# Designing a minibinder against a GNAT family N-acetyltransferase

This site asks a binder to cover nonpolar side chains while accommodating the acids, lysines and exposed loop backbone around them. The target is a GNAT family N-acetyltransferase from Lactobacillales, and the binder is a helical protein of 70 residues.

Target sequence: MKTVWTNDINSEPYRDALKVRKEVFVDEQGIDIDEEIDKYEADCLHMVGYNSDNEPVYTARLLALTPNAAKLQRVAIAQKYRGQGLGRELMAVVEAKALEEHFSQIILGAQEHVTSFYEALGYENMDTPKYMDAGIMHVDMEKSIGHVNE

Starting binder: MTIEEVALHWIERIRKAHERKDEARLEIFVYMYGERAKQEGLDEFRKIFAKYAPKTDFVKRVFEEVVRRR

Predicted starting complex, target first:
Amino acid sequence: MKTVWTNDINSEPYRDALKVRKEVFVDEQGIDIDEEIDKYEADCLHMVGYNSDNEPVYTARLLALTPNAAKLQRVAIAQKYRGQGLGRELMAVVEAKALEEHFSQIILGAQEHVTSFYEALGYENMDTPKYMDAGIMHVDMEKSIGHVNE
Amino acid sequence: MTIEEVALHWIERIRKAHERKDEARLEIFVYMYGERAKQEGLDEFRKIFAKYAPKTDFVKRVFEEVVRRR
């Protein structure tokens, strides 16, 4: 899988990331396009993964929350490519990039029914109030990264 | 949960991070408190923050920065 990161909302990788997001969040989950594309697009590092046929397969974005913590958002795998273990690869790519950008923490809001996926990767429940977003209950989760001596 | 209960739950997390001197986690929780306040009720969250949050310049500055954004 080839992965590309961009902060340029006029770039082809950004358009490809949006294609995956629209398929998953808008078409599949019914989120309004005007809510899916928000005011933070230009402030994020966007990732898209391509298969050997140069098709966009998965995406995520990182938004700096504090100087040392990034919020992971818009994690999506196109439906055609699910069930192949790509979620773990996606998260490894994200964590490596966050370390490269000098973040020591990743924060995310997990849909309540998929928290075990993130727990298996070392994420922990923040024990903060749960919240409803787009009709699905979410739980804030966090992971400390880069604890190996630098 | 009510708005007040949500805010007080966050305050508990903020106070625990402060007591443990975990400055990175304290900063994260205060930022998330401020973002939640803007979504659910800034006036109520601000009142509860003023009453129960740790009274330090750092905590106050982080909160004010978050709620001033946008």

All structures and outcomes here are computed predictions, and no binding has been measured.

Initially, the binder's first helix lies along the target's M126–P129 loop, while its second reaches strand residues including A69, I107 and E142. Each design is compared with its parent, the best design so far. Swaps are always in the binder.

## R70S

Q: Is R70S predicted to make a better binder?

A: No, it is predicted to be comparable. The binder's terminal R70 rests against target K39, placing positive charges close together. Serine removes that repulsion but only grazes K39 and Y40, so the effects may cancel. The starting design remains the parent.

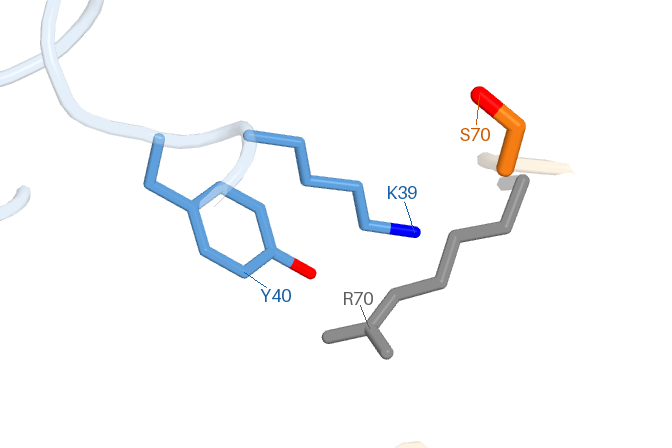
R70S beside target K39 and Y40, with the old side chain gray, the new one orange and target residues blue. In every panel, a dashed line is a polar contact in that particular model; the description keeps to bonds found in a majority of the models.

## R13F and R36E

Q: Do R13F and R36E together improve predicted binding?

A: No, they bring a large regression. In helix 1, R13 forms a salt bridge with target D127 and hydrogen-bonds to the M126 backbone. In helix 2, R36 bonds to the backbone of target P129 and K130. Neither replacement side chain can donate such bonds. No reliable pose emerges, and either swap could be responsible.

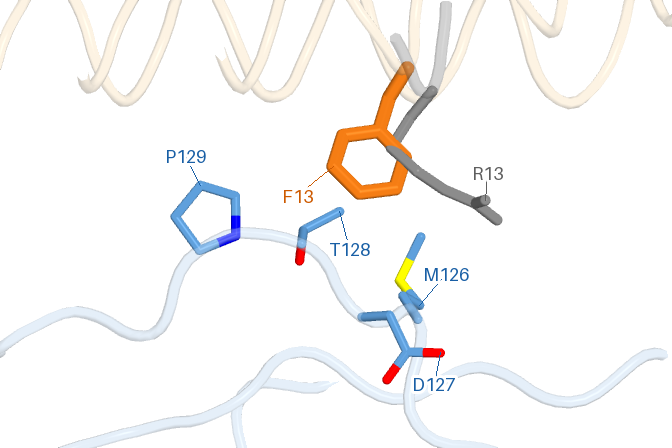
R13F with target M126, D127, T128 and P129.

## E27V

Q: How does E27V compare with the parent in predicted affinity?

A: It matches the parent closely and is not kept. Valine packs against target T66 as the helix 2 glutamate does, suggesting that this contact needs no negative charge. Elsewhere, binder R36 and R70 lose contacts with target K130 and K39, respectively.

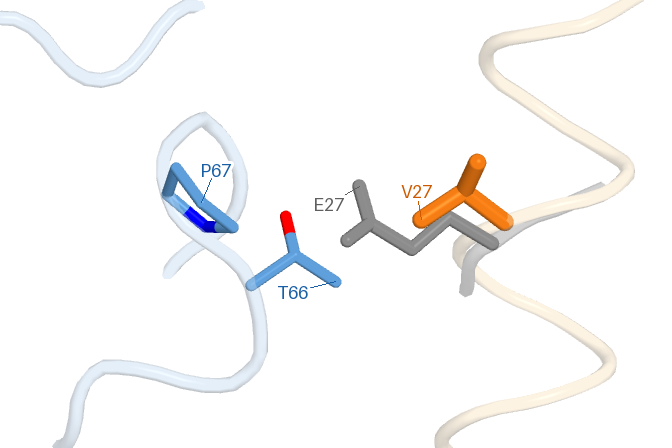
E27V with target T66 and P67.

## M32H

Q: Is M32H predicted to bind better?

A: No, far worse. M32, in helix 2, nestles against target I107, M126 and D140. The histidine design has no dependable pose, perhaps because a rigid, polar ring fits this largely nonpolar patch poorly.

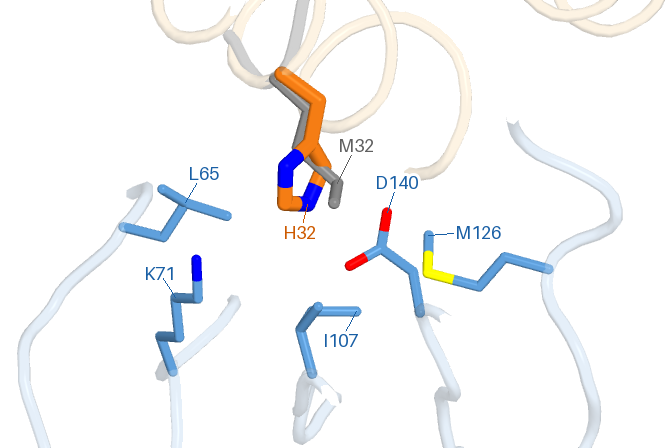
M32H laid onto the parent's pose, with target L65, K71, I107, M126 and D140.

## R13Y

Q: Does R13Y improve modelled binding?

A: No, it is a regression. Tyrosine lies against target D127 and T128 and bonds to the D127 backbone, but gives up arginine's salt bridge and M126 bond. Binder H9 loses its own D127 bond and F29 leaves target T128, although R36 gains contact with Y131. The ring may be unsettling its neighbours.

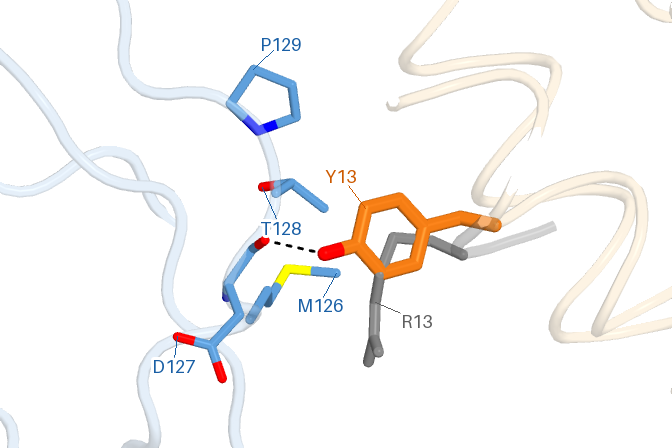
R13Y with target M126, D127, T128 and P129.

## H9V and W10Q

Q: How does the predicted affinity with H9V and W10Q compare with the parent's?

A: It falls far short. Both original helix 1 rings press on target P129, with H9 also bonding to the D127 backbone and W10 covering T128. The new design cannot be placed with confidence. Losing broad ring surfaces against proline is a plausible cause, though the swaps cannot be separated.

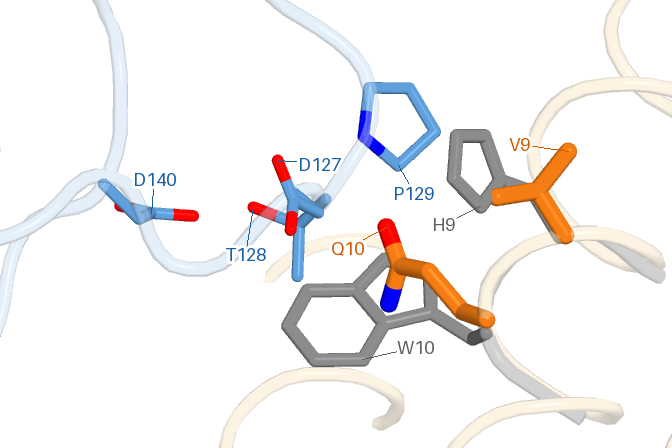
H9V and W10Q with target D127, T128, P129 and D140.

## M32L and E35K

Q: Is the design with M32L and E35K predicted to be the better binder?

A: No, it is predicted to be much worse, with no trustworthy pose. Branched leucine may not reproduce methionine's fit against target I107 and M126. Binder E35, a turn further along helix 2, only brushes Y40, but lysine there could repel target K71. Either or both may matter.

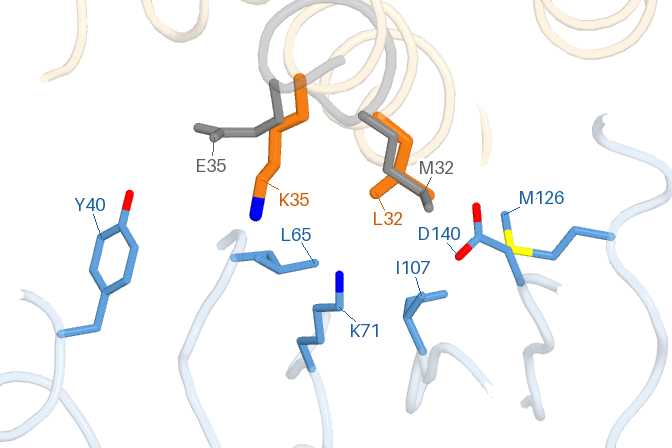
M32L and E35K with target Y40, L65, K71, I107, M126 and D140.

## E35N

Q: Does E35N improve predicted binding?

A: No, it is neither better nor worse, so the parent stays. A faint contact with target Y40 gives way to a faint one with L65. The glutamate's charge seems to contribute little in this parent.

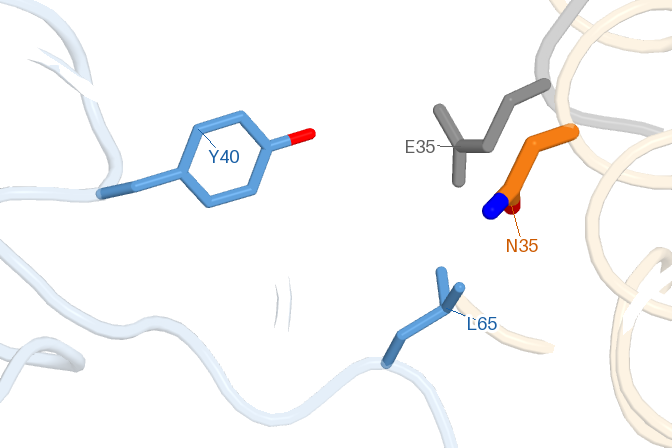
E35N with target Y40 and L65.

## E35H

Q: How does E35H compare in expected affinity?

A: It falls short of the parent. Histidine finds no lasting contact, while binder R36 loses its bond to target K130 and R70 no longer packs against K39. E27V shows the same losses without a penalty, so the contacts leave this decline unexplained.

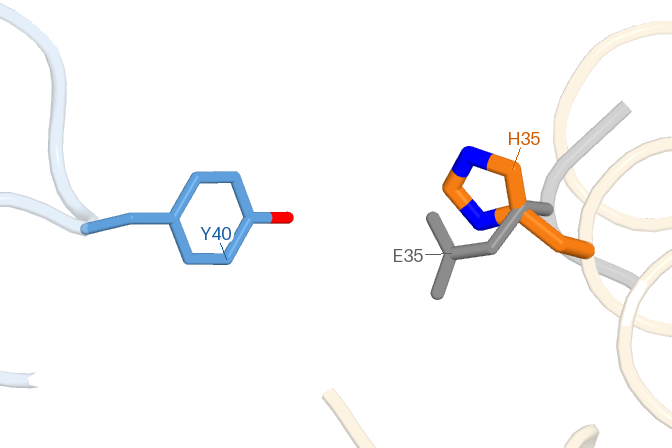
E35H with target Y40.

## R13Y and R70V

Q: Are R13Y and R70V together predicted to make a better binder?

A: No, a far worse one, whose placement is uncertain. The swaps remove the arginines facing target D127 and K39. R13Y alone is already unfavorable, so valine may compound the damage, but R70V is never tried separately.

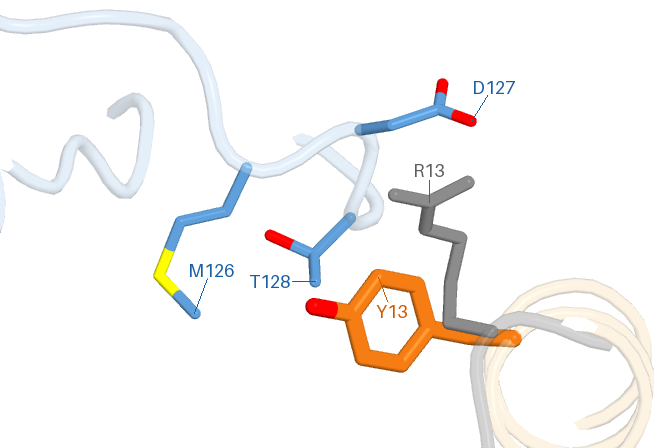
R13Y with target M126, D127 and T128.

## Y31R

Q: Does Y31R improve predicted binding?

A: Yes, it is an improvement, and it becomes the parent. The helix 2 tyrosine scarcely reaches target L65, whereas arginine packs against it and hydrogen-bonds to its backbone. A long, flexible chain ending in hydrogen-bond donors probably suits both jobs. Binder R13 also gains a bond to target D127, E35 a bond to Y40 and R36 contact with Y131, while F29 leaves T128.

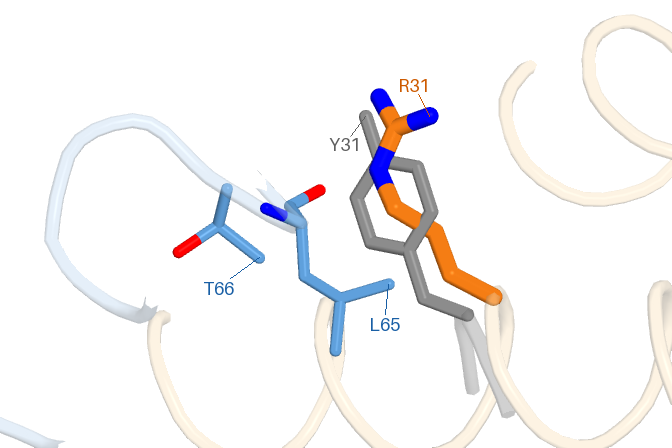
Y31R with target L65 and T66.

## R69I

Q: How does R69I compare with the new parent in predicted affinity?

A: The two match closely, and the swap is not kept. R69, in helix 4, packs against target Y40 and pairs with D43. Isoleucine retains the packing and loses the salt bridge, while its backbone bonds to K39, which may compensate.

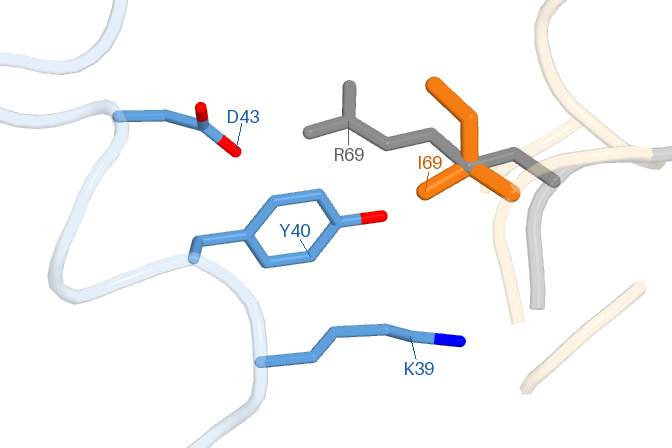
R69I with target K39, Y40 and D43.

## R13L

Q: Is R13L predicted to bind better?

A: Yes, better, and it is carried forward. In this parent, R13 touches target D127 and bonds to its backbone, but has no salt bridge. Leucine packs against T128 instead. A compact nonpolar side chain may fit this loop more easily than tyrosine's ring, though the two are tried on different parents.

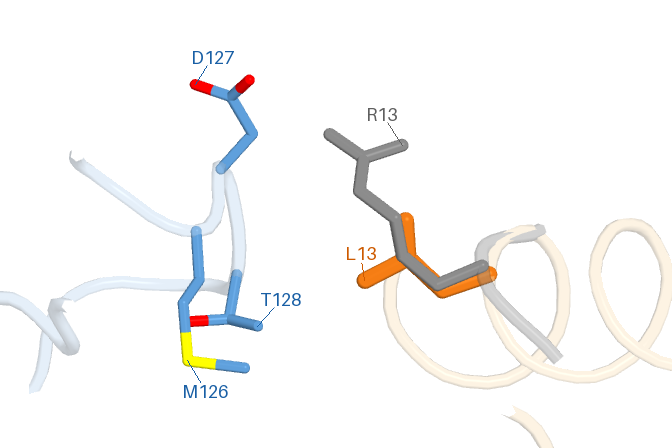
R13L with target M126, D127 and T128.

## R25M and R36E

Q: Do R25M and R36E together improve modelled binding?

A: No, the regression is large. In helix 2, methionine trades R25's salt bridge with target E142 for glancing contacts with Q105 and M126. Glutamate loses R36's hold on P129, K130 and Y131. Binder M32 also leaves target I107 and K38 loses its Y40 bond, although F29 regains T128. Removing positive charge near an acidic surface probably hurts, but each swap's share is unknown.

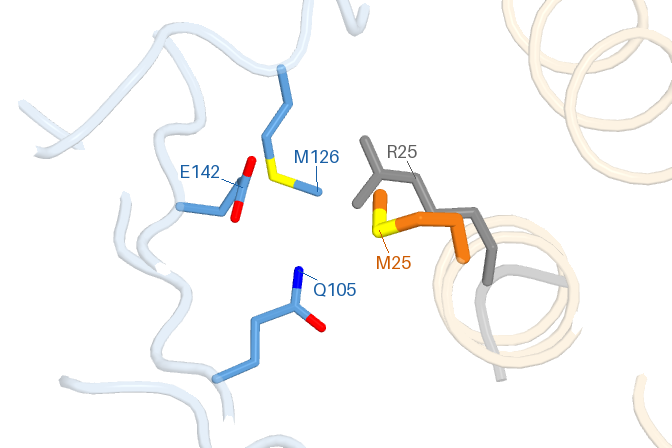
R25M with target Q105, M126 and E142.

## E27K

Q: How does E27K compare with the parent in expected affinity?

A: It falls far short. Yet lysine packs against target T66 just as glutamate and valine do, so the contacts offer no explanation. Since neutral valine is tolerated in the starting design, added positive charge may be the problem.

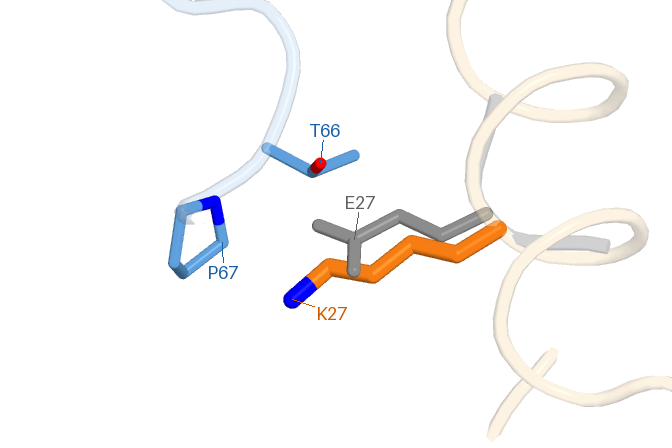
E27K with target T66 and P67.

## K38P and R69Y

Q: Is the design with K38P and R69Y predicted to be the better binder?

A: Yes, it is predicted to be better, and both swaps are kept. Proline removes a binder loop lysine that bonds to target Y40 but sits near the like-charged K39, and makes no stable contact itself. R69 only skims K39 and Y40 in this parent. Tyrosine packs against both and hydrogen-bonds to D43, while its backbone bonds to K39.

Binder E35 and R36 exchange their hydrogen bonds for salt bridges with target K71 and D140, respectively. Reduced repulsion and fuller packing could both help, and neither swap can claim the gain alone.

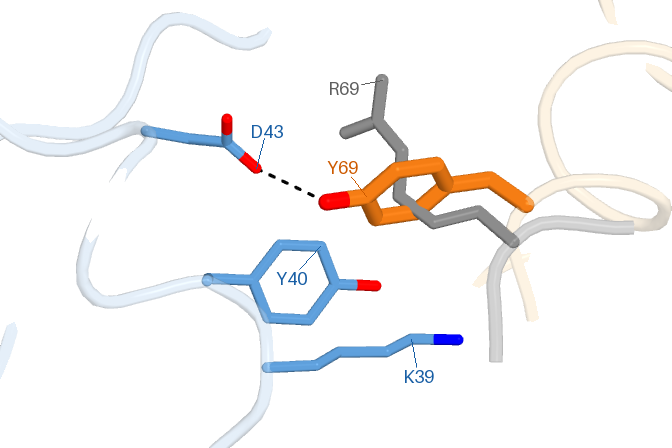
R69Y with target K39, Y40 and D43.

## R25M and R36E on the updated parent

Q: Do R25M and R36E improve predicted binding in this background?

A: No, they again cause a large regression, this time without a credible pose. The parent's R25 pairs with target E142, and R36 now pairs with D140 while resting on Y131. The swaps remove these attractions and may set acid against acid at D140.

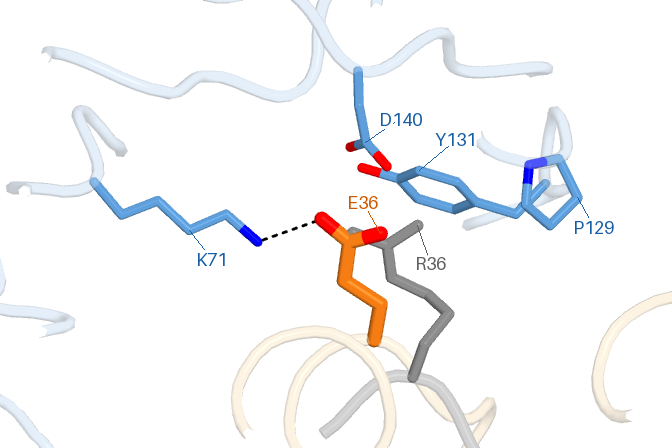
R36E with target K71, P129, Y131 and D140.

## What the target wants from a binder

The best design carries R13L, Y31R, K38P and R69Y. It is predicted to bind far better than the start, with a confidently modelled interface.

Final binder: MTIEEVALHWIELIRKAHERKDEARLEIFVRMYGERAPQEGLDEFRKIFAKYAPKTDFVKRVFEEVVRYR

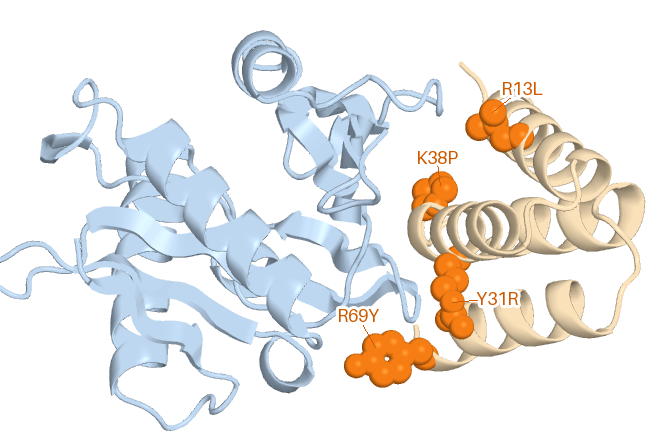
The final complex, with the target pale blue, the binder pale orange and side chains that differ from the start as orange spheres.

The predictions favor nonpolar and ring surfaces along the target's loop, with binder V6, H9 and W10 against P129 and L13 against T128. In helix 2, I28 and flexible M32 cover the patch around target L65 and I107, while R31 reaches the L65 backbone.

Around this packing, they favor complementary charges: binder R25 with target E142, R36 with D140, and E35 with K71. Near target K39, Y40 and D43, they favor an aromatic hydrogen-bond donor, Y69, together with uncharged P38.

They disfavor tyrosine at binder position 13, lysine at 27, and histidine at 32 or 35. Replacing H9 and W10 together, or R25 and R36 together, is also predicted to be costly, though those results do not show which member of each pair matters more.